User: A methionine sits amid a greasy helical stretch of my target, an SRPBCC family protein. What does a minibinder need to grip that site?

Target sequence: MGKITITETIDAPVDAVFAYVDDYRNTTKYMKDLVKWKPTTNVTHGKGAQFESGMKAGPSTLTSTVDITTWTENRTIGWKSIAGFKQTGKWSFKALGGETEATFDMEYEFGGGIAGRMLGRAAEPIVRSNLQQSVRNLKTQTEKLKGKSGAKAPAKKTASRSRS

Starting binder, 68 residues: GVLLFEDEEGAKIFLYFMVEIIRNEDDGEEFIEDVEDEIEDTDDEEDLEILKEILSIAKEIKKIIHNN

The predicted pose of the binder on its target:
């Protein structure tokens, strides 16, 4: 079994970072080698949302069905696999003034008993490198979007009525 | 051998990661040594057979990749 924890400081507000991660359409944009992340139902976020996951591993794809088990707005998104490749994970977010401390925790297990445990330990640097790049991509994406949106609040709906 | 997983997709993924570990010569040697050490420390017969099979596969991959 492998255990990996990665922490980054993101120059963006916690609500912006959390919202980006919470939107399933973004996950393939930052998770390295993730080629599939699709809801299995019309519930697309929050506790009980479920996703089909596919991570490229050379000529093969590492597949899972993932259930969101923990969800607390602006603080935590946790999941576990319920089919396929065995994994559990958690995003944690902490506001640091106008910045966010984002932490990604993952546990994973190869099958095969003792062989899978030994392989999982030996593979840790490869998996860690992949996840480190993924969290850095998240940092880049969320910081880029902060620059584009400026510092303004979302437009109110009444603004759309002034077209005449 | 690798049929220990009884799942072709799991076996392919296991093999992929073993190849990636062994591709780095120092990491591959460390993995082989760790398996050899575990073989010496393991008295469960099923675990021992699994470890010996993995060792055999790892050495073959090393030979193929590094011409040893």
């Amino acid at each position: 079994m492998g255990k990996i924890t990665i922490t980054e400081t993101i120059d963006a507000p916690v609500d912006a970072v959390f919202a980006y991660v919470d939107d399933y359409r973004n996950t393939t944009k930052y998770m390295k080698d993730l080629v599939k992340w699709k809801p299995t139902t019309n519930v697309t976020h929050g506790k009980g949302a479920q996703f089909e996951s596919g991570m490229k591993a050379g000529p093969s794809t590492l597949t899972s069905t993932v259930d969101i088990t923990t969800w607390t707005e602006n603080r935590t998104i946790g999941w576990k696999s319920i089919a396929g490749f065995k994994q559990t994970g958690k995003w944690s977010f902490k506001a640091l003034g106008g910045e966010t401390e984002a932490t990604f925790d993952m546990e994973y297990e190869f099958g095969g008993g003792i062989a899978g445990r030994m392989l999982g330990r030996a593979a840790e640097p490869i998996v860690r490198s992949n996840l480190q790049q993924s969290v850095r991509n998240l940092k880049t994406q969320t910081e880029k979007l902060k620059g584009k949106s400026g510092a303004k609040a979302p437009a109110k709906k009444t603004a759309s009525r002034s077209r005449s | 051998g690798v049929l220990l997983f009884e799942d072709e997709e799991g076996a392919k993924i296991f093999l992929y990661f073993m190849v990636e570990i062994i591709r780095n010569e120092d990491d591959g040697e460390e993995f082989i040594e760790d398996v050899e050490d575990e073989i010496e420390d393991t008295d469960d017969e099923e675990d021992l057979e699994i470890l010996k099979e993995i060792l055999s596969i790892a050495k073959e991959i090393k030979k193929i990749i590094h011409n040893n």

Advisor: That methionine, M118, shares the helical patch with I114, A115, L119 and A122. Three binder helices cover it, and the first also reaches target A57, G58, L62 and F110. All structures and outcomes here are computed predictions, so real binding may differ.

User: What do E9T and I50Y do?

Advisor: Binder E9, in helix 1, grazes target T61, while I50, in helix 3, rests on target I114 and A115. Predicted affinity holds level, so the starting design remains the current lead. T9 has no steady partner and Y50 only brushes target G112 and A115. New packing elsewhere, including binder F17 and E20 against target I126, may offset the loss.

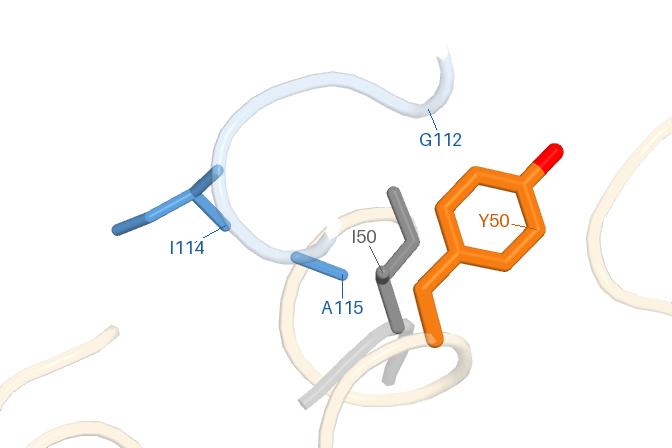
I50Y beside target G112, I114 and A115, with the old side chain gray, the new one orange and target residues blue. Throughout, dashed lines are the polar contacts of just the one model drawn; a bond that most other predictions lack is treated as absent in the text.

User: And V2D with I21K?

Advisor: Binder V2, in a loop, has no stable contact, and I21, in helix 1, lies against target L119, A122 and A123. Computed binding goes up, making this variant the current lead. D2 stays free, while K21 meets target A122 and P125. The binder shifts: its E9 hydrogen-bonds to target S60 and its F14 reaches target M118, though its F31 leaves target L119. The repositioning may explain the gain, but neither edit is tested alone.

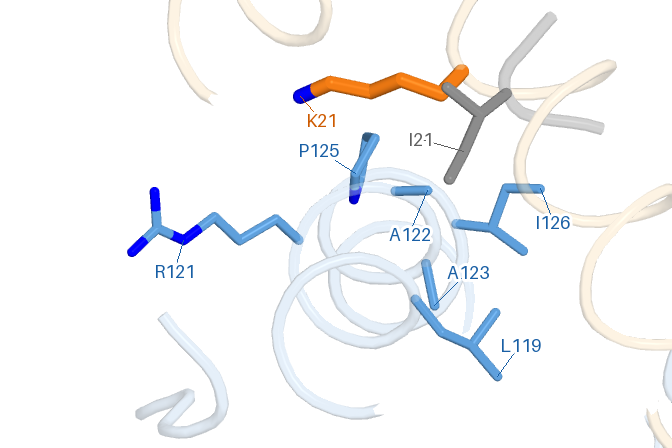
I21K near target L119, A122, A123 and P125.

User: What about F17Q and E20L, both in helix 1?

Advisor: Binder F17 nestles among target A57, F110, L119, A122, A123 and I126, and E20 leans on that same I126. Predicted affinity falls sharply, and no reliable bound arrangement emerges. A polar amide is probably a poor substitute for a ring in this hydrophobic pocket, although E20L may contribute.

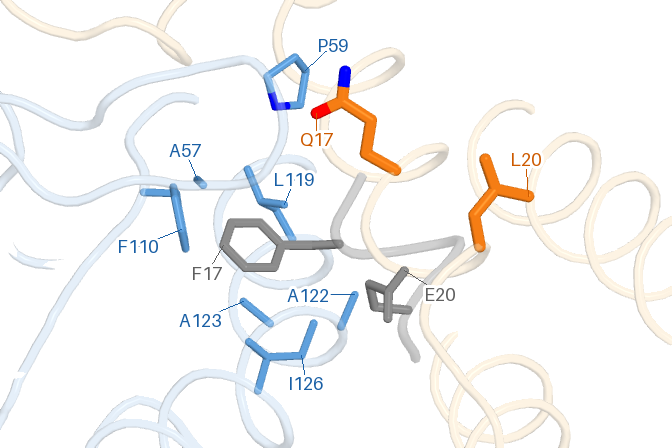
F17Q and E20L laid onto the current lead's pose, near target F110, L119 and I126.

User: How do L4F and E38W fare?

Advisor: Binder loop residue L4 skims target A115. E38, in helix 2, forms salt bridges with target R117 and R121 and touches M118. The pair is predicted to be harmless, without improving the current lead, and is not kept. F4 finds no lasting contact, while W38 spreads over target I114, R117, M118 and R121. That packing, plus a new salt bridge from binder D34 to target R121, plausibly compensates for the lost charge pairs.

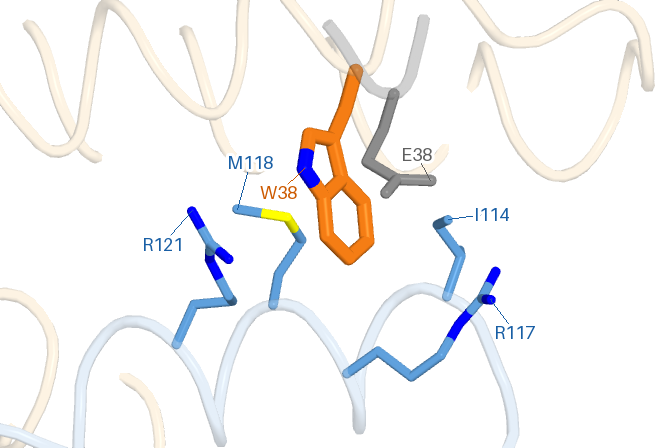
E38W with target I114, R117, M118 and R121.

User: What happens with Y16L and L51F?

Advisor: Binder Y16, in helix 1, covers target A57 and G58, and L51, in helix 3, meets target I114 and M118. Computed binding goes down steeply, leaving the binder's placement uncertain. Leucine may not replace a flat ring over such small residues, or phenylalanine may crowd helix 3.

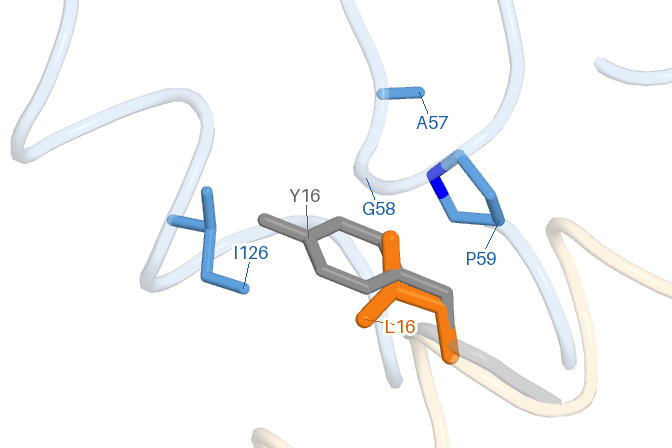
Y16L superimposed on the current lead's pose, beside target A57, G58 and P59.

User: Suppose the edits are F17M and E38K?

Advisor: Binder F17 fills the hydrophobic pocket, and E38 pairs with target R117 and R121. This combination is predicted to be very harmful, with no trustworthy pose. Methionine is greasy but lacks the ring's shape, and lysine would bring positive charge toward two arginines. Either could be responsible.

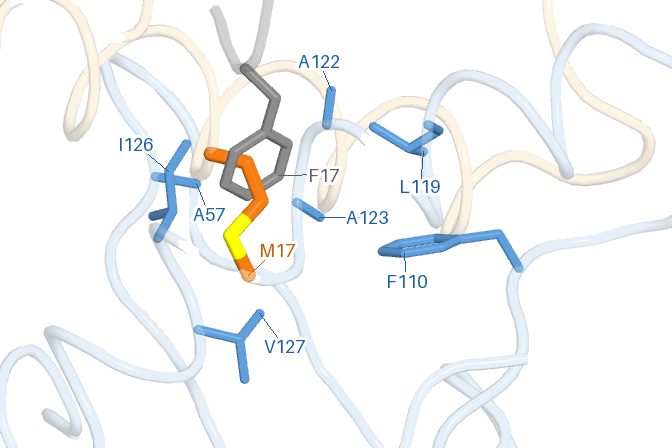
F17M among target A57, F110, L119 and I126.

User: And I13A with F17E?

Advisor: Binder I13, in helix 1, contacts target strand residues S60 and L62, a turn away from F17 in its pocket. Predicted affinity falls a long way, and the binder cannot be placed with confidence. Burying a carboxylate is likely costly, and alanine would offer the strand less surface.

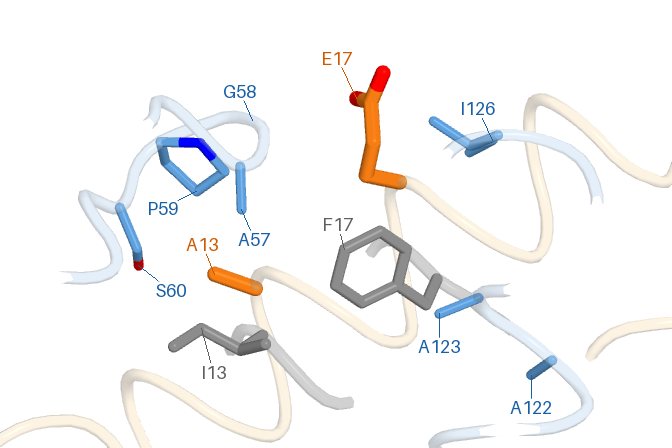
F17E and I13A overlaid on the current lead's pose, near target A57, S60, A123 and I126.

User: What comes of D34E and D47F?

Advisor: Binder D34, in helix 2, rests against target R121, and D47, in helix 3, against target I114. Computed binding goes down heavily. E34 only grazes R121, while F47 still touches I114, so the contacts hardly explain so large a drop. Aspartate may help stabilize the early part of helix 3.

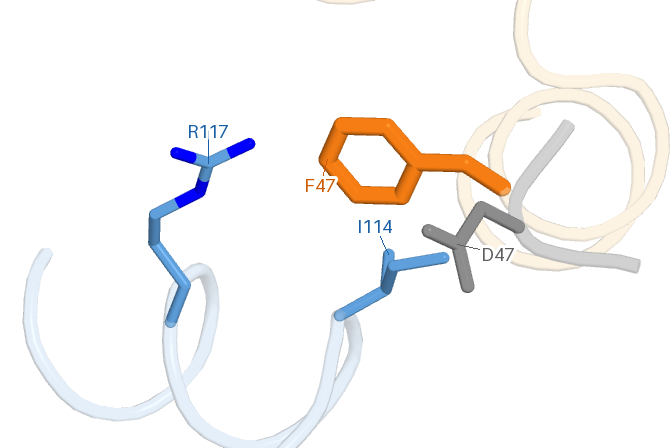
D47F next to target I114 and R117.

User: How about F17N and D34Y?

Advisor: Binder F17 occupies the pocket by target F110 and L119, and D34 adjoins target R121. There is a large fall in predicted affinity, with no dependable complex to inspect. Small, polar asparagine probably leaves the pocket poorly filled, though the tyrosine's share is unknown.

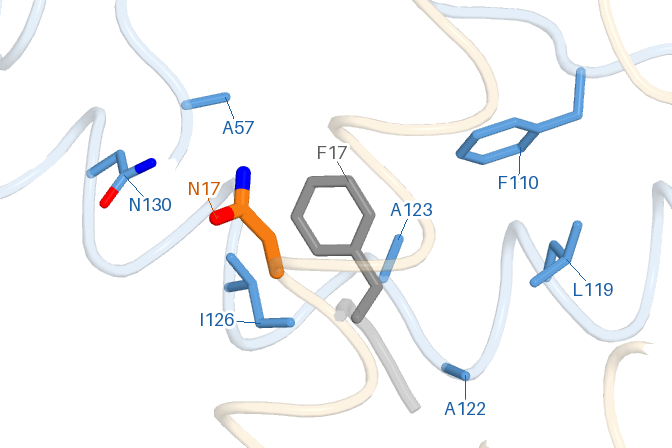
F17N amid target F110, L119, A123 and I126.

User: What do K21E and D47Y change?

Advisor: Binder K21 lies along target A122 and P125, and D47 touches target I114. Together the edits are predicted to be severely harmful, and the pose becomes uncertain. Another acid on an already acidic binder may be unfavorable, or losing D47 may be what matters.

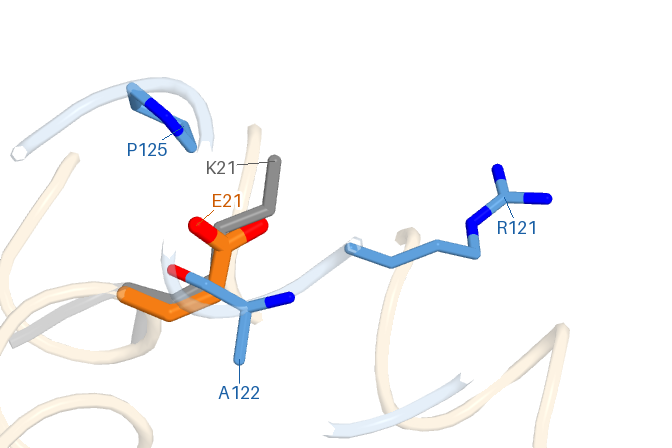
K21E near target R121, A122 and P125.

User: And F31Y with D34A, in helix 2?

Advisor: Binder F31 sits on target M118 and A122, and D34 on target R121. Predicted affinity rises, and both edits enter the current lead. Y31 keeps the ring's contacts, adds R121 and hydrogen-bonds to the backbone of M118, while A34 scarcely reaches R121. The hydroxyl plausibly adds a polar anchor without sacrificing packing, though alanine could also help by favoring the helix.

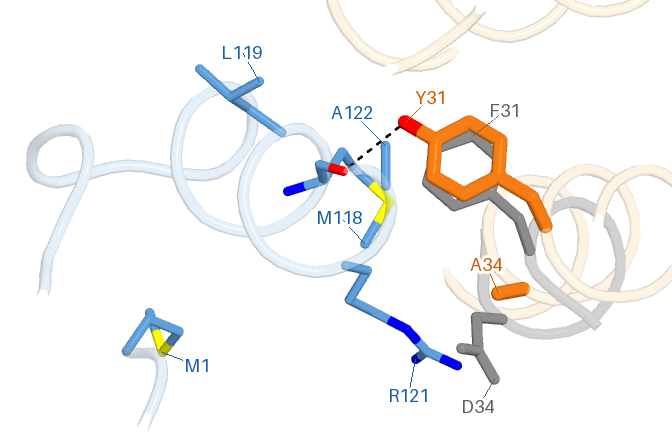
F31Y and D34A with target M118, R121 and A122.

User: What about L4Y and K21V?

Advisor: In the current lead, binder L4 touches target A115 and L119, and K21 touches target A122 and P125. The pair is predicted to be helpful, so this variant takes over. Y4 lies against target F110 and L119, and V21 adds target I126 to the lysine's partners. Both seem to extend hydrophobic cover around the pocket, and the credit cannot be divided.

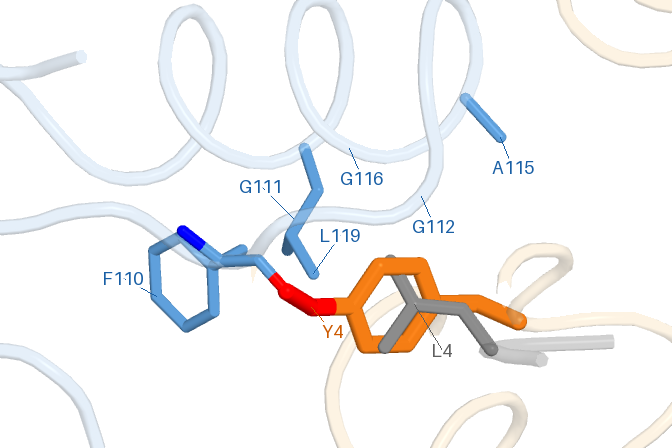
L4Y beside target F110, A115 and L119.

User: How does a variant with F14H and F17L compare?

Advisor: Binder F14, in helix 1, spans target A115, M118 and L119, next to F17 in the pocket. Computed binding goes down. H14 retains only L119, and L17 keeps target L119, A123 and I126 but loses A57, F110 and A122. Binder Y31 also loses its packing and hydrogen bond with M118. The smaller side chains apparently loosen the center of the interface.

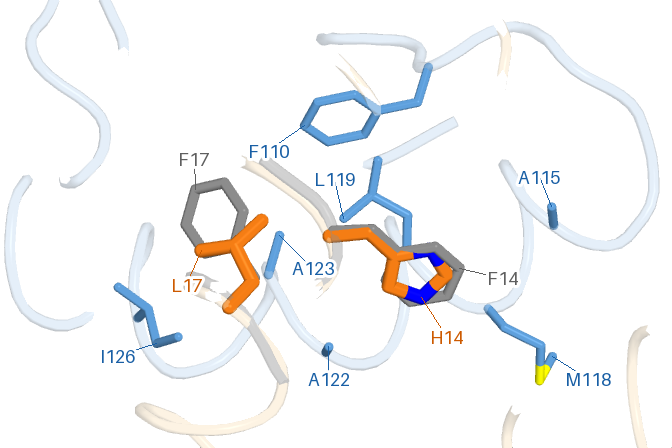
F17L and F14H near target F110, M118, L119 and I126.

User: What follows from Y4M and D47F?

Advisor: Binder Y4 contacts target F110 and L119, and D47 contacts target I114. Predicted affinity falls drastically, without a credible pose. Losing the tyrosine ring may hurt, but D47F also appears in an earlier steep drop, which casts suspicion on it.

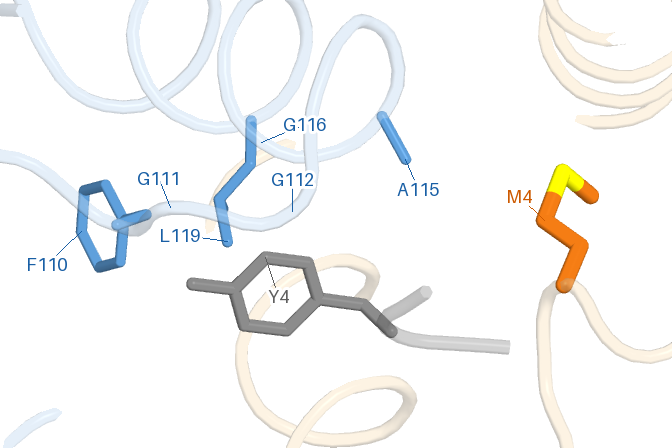
Y4M placed on the current lead's pose, by target F110, A115 and L119.

User: And D2N with F17Y?

Advisor: Binder D2 brushes target G111, while F17 sits in the pocket. Computed binding is essentially unchanged, and the current lead stays. N2 has no persistent contact, and Y17 keeps all the phenylalanine's partners. This suggests that the pocket favors an aromatic ring and tolerates an added hydroxyl.

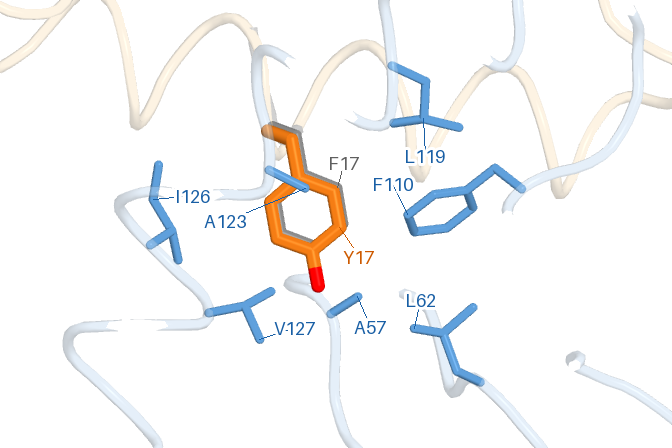
F17Y among target A57, F110, L119, A123 and I126.

User: What do E20F and D47N do?

Advisor: Binder E20 leans on target I126, and D47 on target I114. The edits are predicted to be strongly harmful, and no convincing pose remains. Asparagine is close to aspartate in size, so the charge at position 47 may matter, but a bulky ring at position 20 could equally be at fault.

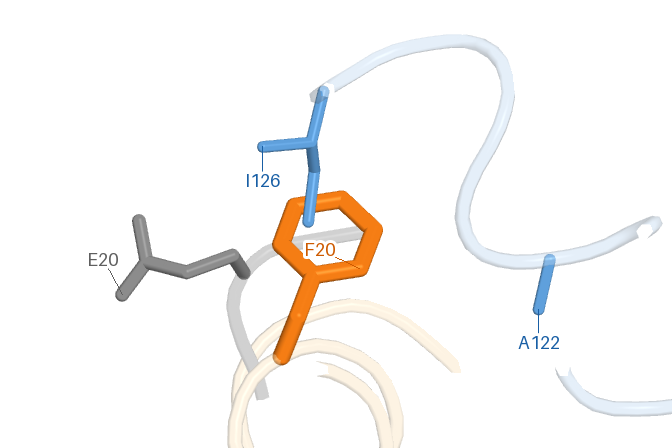
E20F beside target A122 and I126.

User: Which design comes out best, and what does this target want?

Advisor: The best carries V2D, L4Y, I21V, F31Y and D34A, with a confidently modelled interface and predicted affinity far above the start.

Final sequence: GDLYFEDEEGAKIFLYFMVEVIRNEDDGEEYIEAVEDEIEDTDDEEDLEILKEILSIAKEIKKIIHNN

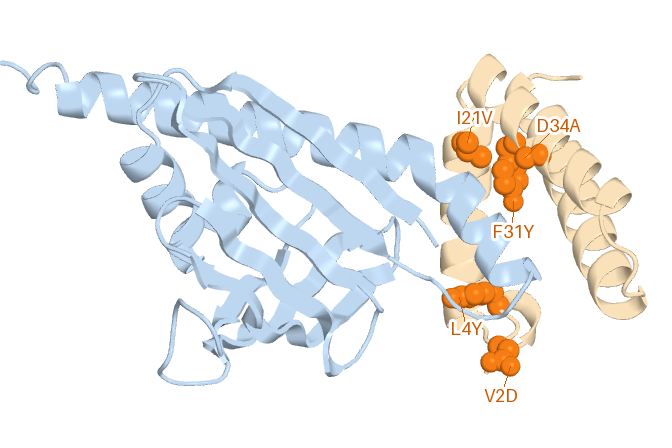
The whole final complex, with the target pale blue, the binder pale orange and side chains that differ from the start as orange spheres.

The predictions favor an aromatic center: phenylalanine or tyrosine at binder position 17, in the pocket lined by target F110, L119 and I126, with binder F14 alongside on target M118. Around it, they favor binder Y4 against target F110, V21 against target P125 and I126, and Y31 hydrogen-bonding to the M118 backbone.

On one flank, binder E9, I13 and Y16 meet the target's A57 to S60 stretch. On the other, aliphatic binder residues V35, I50, L51 and I54 cover target I114 and M118. Binder E38 pairs with target R117, though tryptophan appears tolerated there.

The predictions disfavor nonaromatic residues at binder position 17 and any tested replacement of D47. They also suggest caution about shrinking I13, F14 or Y16, enlarging L51, replacing E20, or putting glutamate at 21 or lysine at 38. Because every variant pairs two edits, these preferences for single positions remain inferences.